Design review of a minibinder against a Frigoribacterium PqqD family protein

The target is a PqqD family protein from Frigoribacterium.

Target sequence: MTDGEGTGRGPGEGRVAPAAGGPGAPGGRGAPTVDGRLVVRVSPRVAVARDGDALVVAQLDRSALRRLEGTAAELWARLDGVAAVDDLVDASLADHPGADPAAVREQVAAFVDQLLAEGLVERAERA

Starting binder sequence: SEEEREFRELARYINEIVEEIQRRNPDLSGLTEEEILEAIREEAKERGVPEKYRREVYAHLRKIIKALRR

Co-folded model of the target and the binder:
């Protein structure tokens, strides 16, 4: 009950506010800490509808609903319960030549962390 | 779990109905709320959505389609 509202506000429009606030931030602070080996899958309690390149994702057991566009929709499409966070970063870098690898990693980690907090994805069991 | 299977089945009905409504109505922003509700009812009946899911299916579809209109 404490609020997915106040914390679920990380916009999914493919832009995550810089968690670190800039290069001067202490190392490791202010950035989401998600293991690169973490694997997530879309929750079985989520319905997904497509609108061109955008997605609407709704958690059926909660009130969480997001419209995902751009980079967020691209990342969502890769959440197959097999790809680890490192794999998602690699795929995003391949899709966005010239992107800063550190910035991409931060964006992917923040996105996955937000989806976990909202119950839109869950940790996948290793088969 | 049984609960996960029920939500997966619920999600399947929702996904199928949304897809069909979008297919028939490429511009959802042109529909009124009443037209959306009628479309949802028609598709749920056509697909034989079990009565135990109907209230939830309608509630979720209204929210999803509203979000798609944006």
């Amino acid at each position: 009950m404490t609020d997915g509202e106040g914390t679920g506000r990380g916009p999914g429009e493919g832009r995550v506010a810089p968690a670190a606030g800039g290069p001067g931030a202490p190392g490791g602070r202010g950035a989401p800490t998600v293991d690169g080996r973490l694997v997530v899958r879309v929750s079985p309690r989520v319905a997904v509808a497509r609108d061109g390149d955008a997605l609407v994702v709704a958690q059926l057991d909660r009130s969480a609903l997001r419209r995902l566009e751009g980079t967020a929709a691209e990342l969502w499409a890769r959440l197959d319960g097999v790809a680890a966070v490192d794999d998602l970063v690699d795929a995003s870098l391949a899709d966005h030549p010239g992107a800063d690898p550190a910035a991409v990693r931060e964006q992917v980690a923040a996105f996955v962390d937000q989806l976990l907090a909202e119950g839109l994805v869950e940790r996948a069991e290793r088969a | 779990s049984e609960e996960e299977r029920e939500f997966r089945e619920l999600a399947r009905y929702i996904n199928e109905i949304v897809e069909e409504i979008q297919r028939r109505n490429p511009d959802l922003s042109g529909l009124t709320e009443e037209e959306i509700l009628e479309a949802i009812r028609e598709e749920a009946k056509e697909r034989g959505v079990p009565e135990k899911y109907r209230r939830e299916v309608y509630a979720h579809l209204r929210k999803i389609i509203k979000a798609l209109r944006r």

All structures and binding outcomes described here are predicted, and none has been measured.

The first mutant carries Q22W and, according to the prediction, binds far worse than the starting design, which serves as the template until a mutant improves on it. In helix 1 of the binder, Q22 hydrogen-bonds to the backbone of target R50. With tryptophan, no reliable binding position emerges, which suggests that a bulky ring cannot stand in for the slim amide.

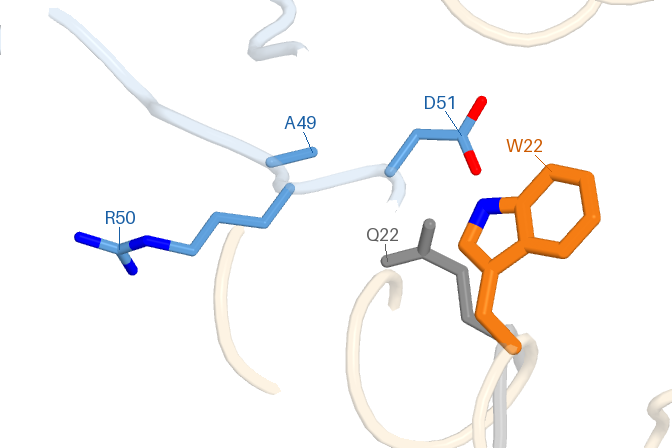
Q22W laid onto the template's pose near target A49, R50 and D51, with the old side chain gray, the new one orange and target residues blue. Only one of the repeated predictions is pictured each time, with dashes for its possible hydrogen bonds; a bond that most other predictions lack is treated as absent in the text.

Were the binder to take on F7Y, R8Y, K63Y and L68T, the expected result would be a large loss of binding. The new Y8 and Y63 rest on target P44 and L65, respectively, but Y7 keeps only target R45, where F7 also covered L60 and D61. In helix 3, T68 retains target V56 and trades A49 for D51. The loss cannot be assigned to any one replacement.

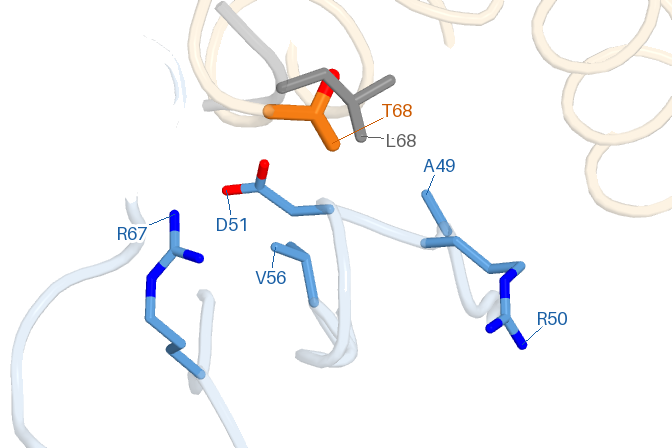
L68T with target A49, R50, D51, V56 and R67.

The mutant combining F7R, Q22R, H60Q and L68A is predicted to bind far worse. It has no dependable placement on the target. All four original residues make contacts, including hydrogen bonds from binder Q22 and H60 to the target backbone, so several supports may be lost together.

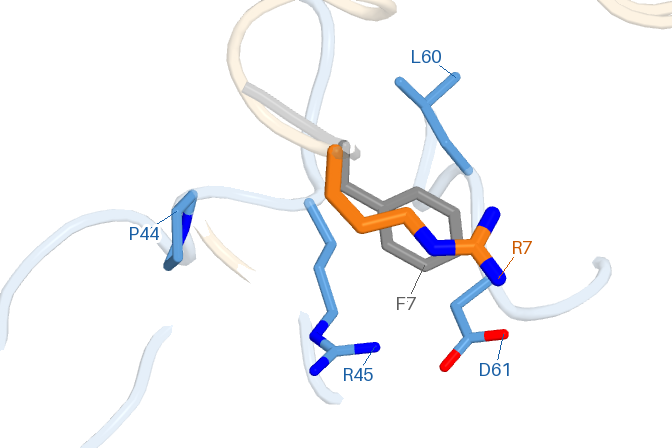
F7R laid onto the template's pose, with target P44, R45, L60 and D61.

In the K63M mutant, the binder's modelled hold on the target is much weaker. K63, in helix 3, only grazes target L65, whereas methionine lies against target S63 and L65, and binder A67 also reaches that leucine. These added contacts do not explain the loss.

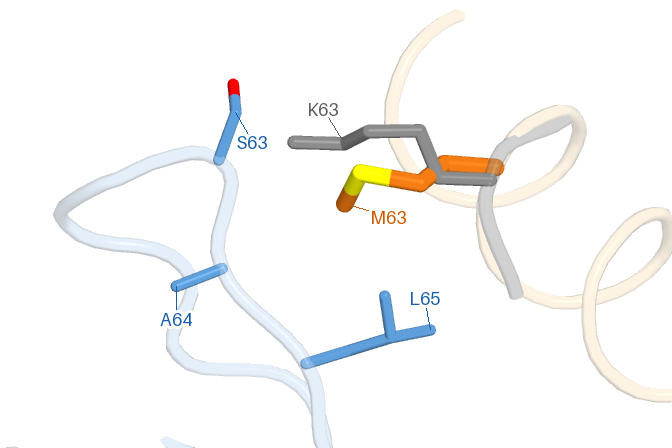
K63M with target S63, A64 and L65.

By the prediction, the mutant with F7R and N15K binds worse than the template. R7 forms a salt bridge with target D61 and a hydrogen bond to the backbone of target L60, but puts its positive charge beside target R45. In the same helix, K15 gives up the asparagine's contact with target A47 and its hydrogen bond to the V48 backbone, while binder L10 leaves target L60. The new polar contacts apparently do not cover these costs.

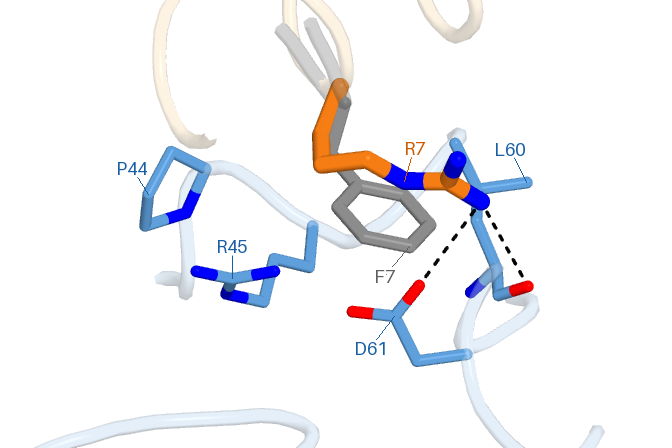
F7R with target P44, R45, L60 and D61.

Giving the binder N15I and L68K would bring a predicted loss of binding. The binder sits differently, with I15 against target A49, V56, A58 and L65, and K68 touching target L65 and hydrogen-bonding to its backbone. Binder L68 previously covered target A49 and V56, so moving a hydrophobic side chain from helix 3 to helix 1 may encourage the rearrangement.

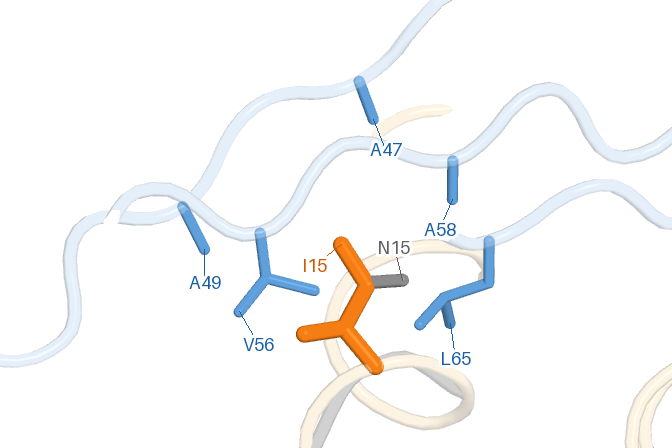
N15I, with the old binder laid onto the new pose, among target A47, A49, V56, A58 and L65.

The mutant with F7Q and N15Y is computed to bind much more weakly. Q7 stays against target R45 but loses L60 and D61, and Y15 leans on target V48 without the asparagine's hydrogen bond. The backbone of binder A67 also loses its bond to target R67. Both contacting helices are affected, though the two replacements' shares are unknown.

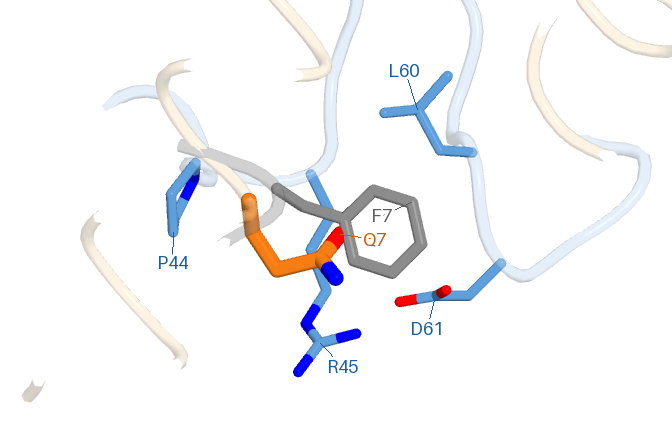
F7Q with target P44, R45, L60 and D61.

With F7Y and E56N, the binder's predicted hold is stronger, and this mutant becomes the template. Y7 keeps the ring's contacts with target R45, L60 and D61 and adds a hydrogen bond to D61, while binder I64 gains target V56. Position 56, in helix 3, has no stable contact before or after. The tyrosine hydroxyl is a plausible cause, but E56N may contribute. F7Y also appeared in an earlier losing combination, so its context matters.

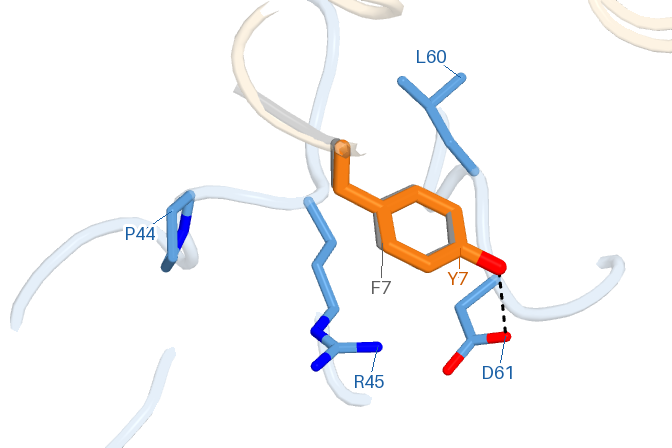
F7Y with target P44, R45, L60 and D61.

According to the prediction, the mutant with Y7I and R70Q binds far worse than this template. I7 still meets target R45 and D61, but loses target L60 and the hydrogen bond, and binder E3 comes off target R45. Position 70, in a binder loop, merely brushes target R67 either way. The shorter, branched side chain at position 7 is therefore the likelier cause.

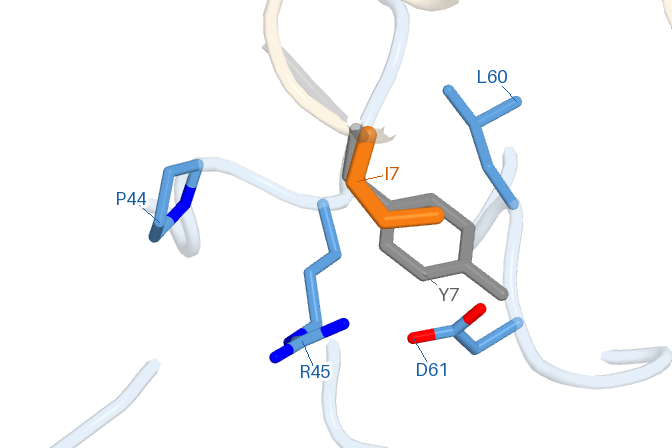
Y7I with target P44, R45, L60 and D61.

Were the template to take on E4L, binding would be expected to fall. Leucine removes a negative charge in helix 1 from the vicinity of target E122 and rests on target P44, but binder E3 loses contact with target R45, and binder N15 with target A47. A polar residue may suit this charged neighbourhood better.

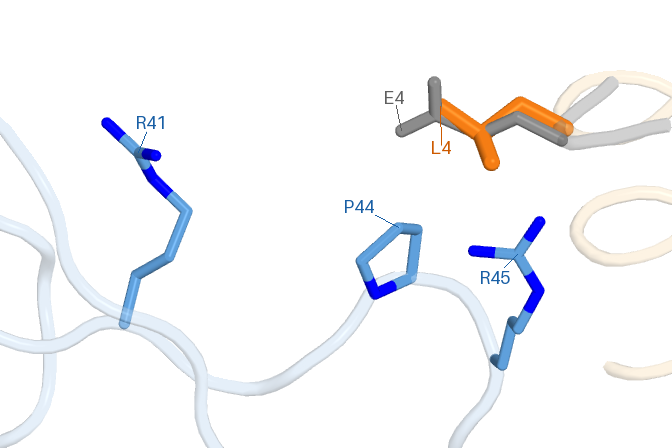
E4L with target R41, P44 and R45.

The mutant with R8W, A11W, N15M and A67W is predicted to bind far worse. No convincing complex is found. In the template, binder A11 lies close to target P44, V46 and L60, and binder A67 sits against target V56. Tryptophans may not fit where these alanines do, although the other two replacements could also be responsible.

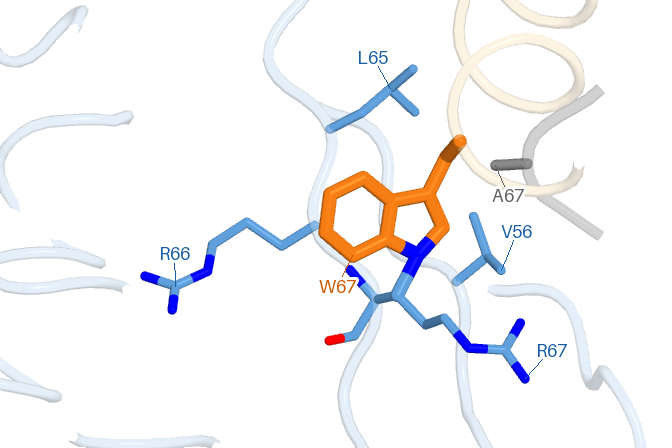
A67W with target V56, L65, R66 and R67.

In the R8L mutant, the computed hold on the target is far weaker. Arginine and leucine at this helix 1 position both lie against target P44, so the contacts leave the result unexplained.

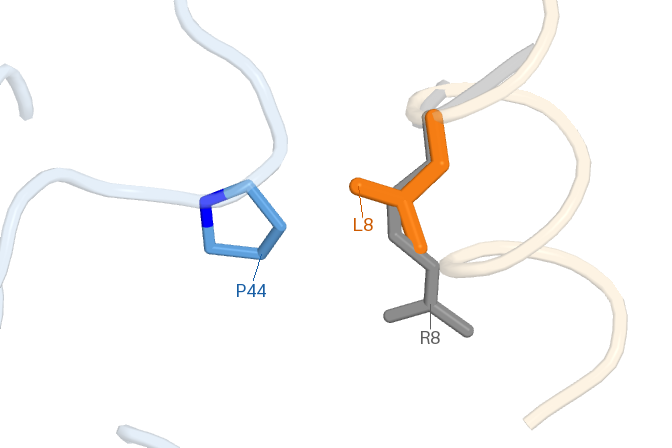
R8L with target P44.

The prediction has the Y7N mutant binding far worse than the template. The binder can no longer be placed with confidence. Asparagine can form hydrogen bonds, but is probably too small to span target R45, L60 and D61 as the ring does. As a lone replacement, it shows directly that position 7 matters.

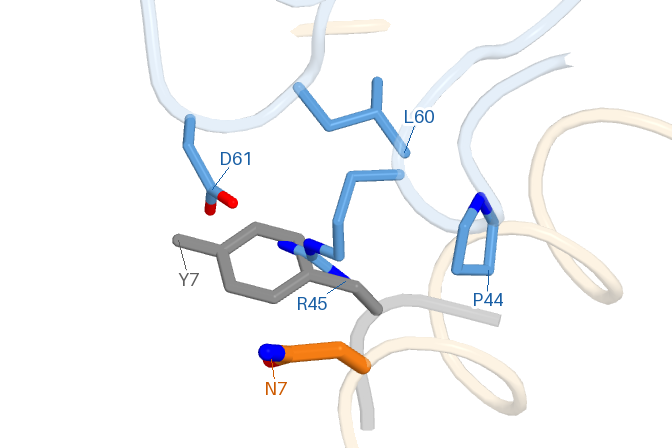
Y7N with target P44, R45, L60 and D61.

Were the binder to take on E4D, the predicted result would be improved binding, and this replacement joins the template. Where E4 sat near the like charge of target E122, D4 rests on target P44 and forms a salt bridge with target R45. Binder A11 takes over from N15 against target A47, and binder E3 no longer lies close to the negative target D61. The shorter side chain appears to place the same charge more usefully.

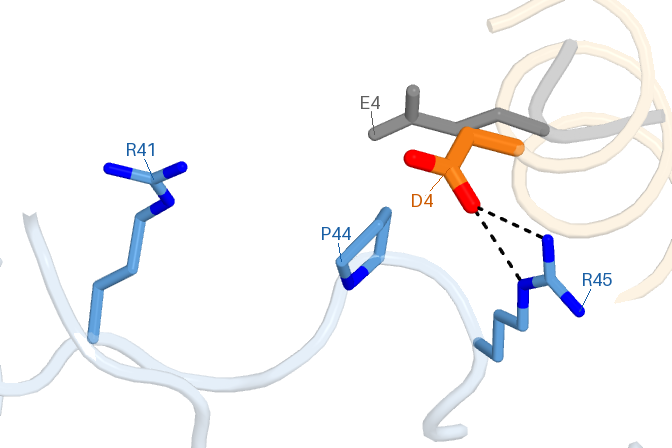
E4D with target R41, P44 and R45.

The mutant with L10M, N15A, K63A and A67E is predicted to bind better, and all four replacements are carried forward. E67 lies across target V56 and L65, without the backbone hydrogen bond that A67 made to target R67. M10, A15 and A63 only skim the target, so position 10's packing against target L60 and position 15's bond to target V48 are lost.

Elsewhere, binder R8 gains a backbone-to-backbone hydrogen bond with target P44, binder N56 replaces H60 in bonding to the backbone of target L60, and binder L68 leaves target A49. The gain may come from this overall resettling, and no single replacement can be credited.

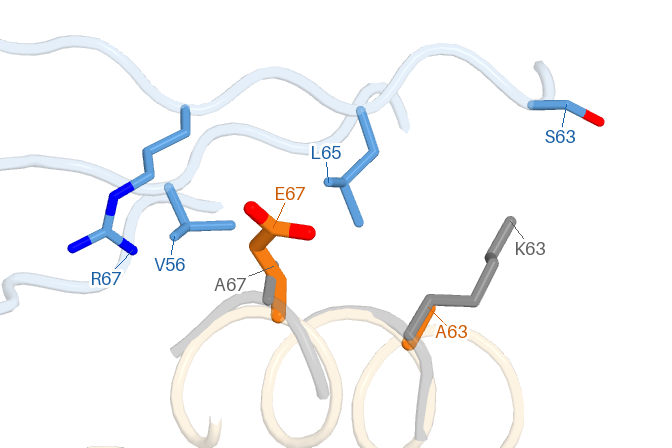
A67E and K63A with target V56, S63, L65 and R67.

With D4N and L68V, the modelled hold is essentially unchanged, and the template stays. N4 keeps target P44 and exchanges the salt bridge to target R45 for a hydrogen bond. V68 keeps target D51 but loses V56. Binder E67 gains target R67, and binder R8 now touches target P44 without the hydrogen bond. A short polar residue may suffice at position 4, unless the two replacements offset each other.

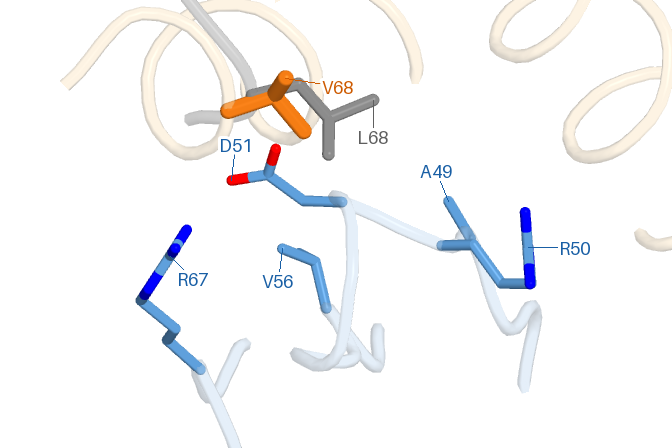
L68V with target A49, R50, D51, V56 and R67.

According to the prediction, the mutant with Y7R and L68A binds far worse. It yields no trustworthy bound structure. The binder gives up both the ring over target R45, L60 and D61 and the leucine against target D51 and V56, which probably undermines both ends of the interface.

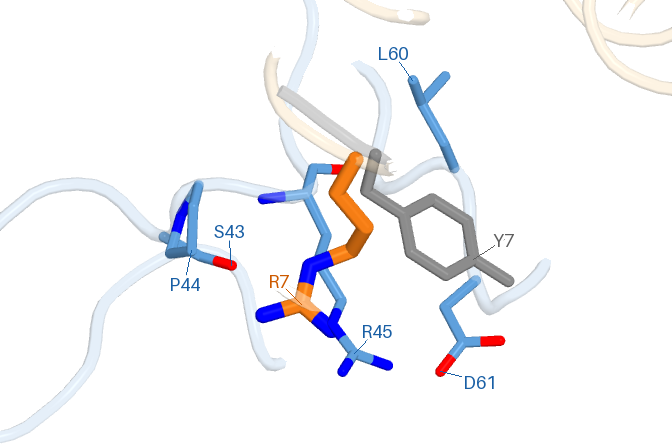
Y7R laid onto the template's pose, with target S43, P44, R45, L60 and D61.

Restoring lysine through A63K would bring no appreciable change in predicted binding, and the template keeps alanine. Alanine grazes target L65, and lysine grazes target S63 and L65. This suggests that K63A contributed little to the earlier gain.

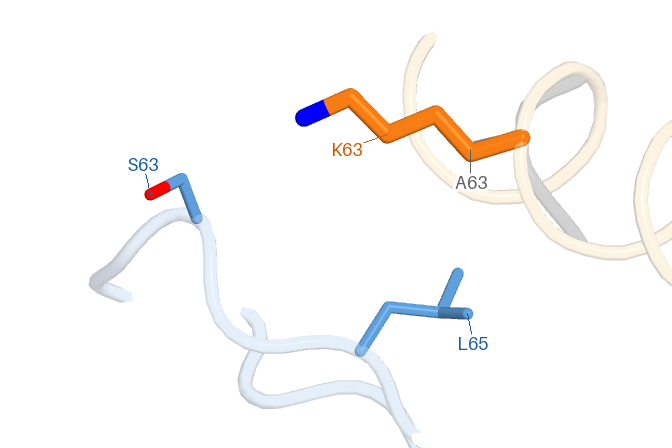
A63K with target S63 and L65.

The A15P mutant is expected to bind worse than the template. Both residues make only light contact with target V48, and binder E67 gains target R67, so the contacts offer no clear cause. Proline lacks a backbone amide hydrogen and may distort helix 1.

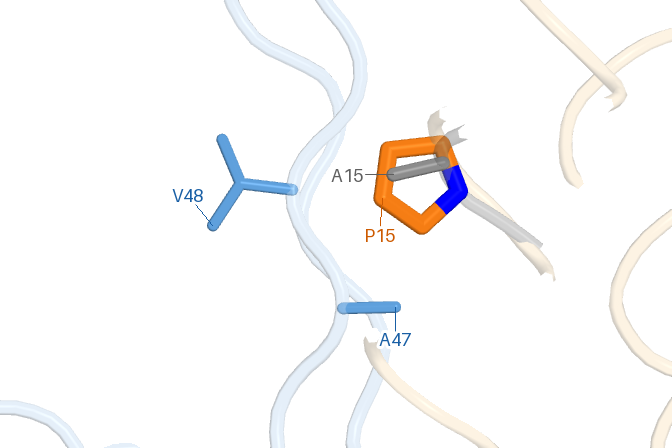
A15P, with the old binder laid onto the new pose, beside target A47 and V48.

The best design overall carries E4D, F7Y, L10M, N15A, E56N, K63A and A67E. It is predicted to bind far better than the starting design, with a confidently modelled interface.

Final binder sequence: SEEDREYREMARYIAEIVEEIQRRNPDLSGLTEEEILEAIREEAKERGVPEKYRRNVYAHLRAIIKELRR

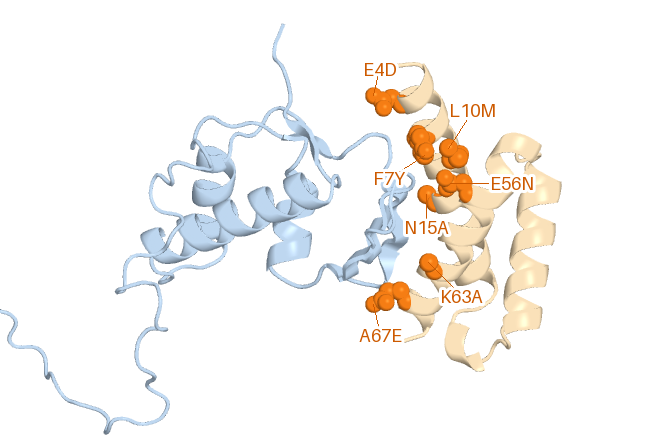
The whole final complex, with the target pale blue, the binder pale orange and side chains that differ from the start as orange spheres.

The predictions favor a binder that presents helices 1 and 3 to the target, with an aromatic residue at position 7. Tyrosine there covers target R45, L60 and D61 and hydrogen-bonds to D61, and every mutant without a ring at that position fares worse. Position 4 does best with a short polar side chain that reaches target R45, namely aspartate or possibly asparagine. Binder E3 also pairs with that arginine. Binder R8, by target P44, and Q22, bonded to the backbone of target R50, are worth keeping, although each has been replaced alone only once.

In the favored design, binder A11, I14, V18, I64 and L68 supply small or aliphatic side chains to the hydrophobic surface of target A47, A49, V56, A58 and L60, while binder E67 lies over target V56 and L65. The polar binder residues N56 and H60 bond to the target backbone at L60 and Q59, respectively. These roles rest on modelled contacts, as no replacement isolates them.

The predictions argue against leucine at binder positions 4 and 8, tryptophan at 22, proline at 15, and methionine at 63, where alanine and lysine serve about equally. Less certainly, they discourage large residues at 11 and 15, tryptophan at 67, and alanine or polar residues at 68, all seen only in combinations. Extra hydrophobic contact is not in itself a route to stronger predicted binding on this target.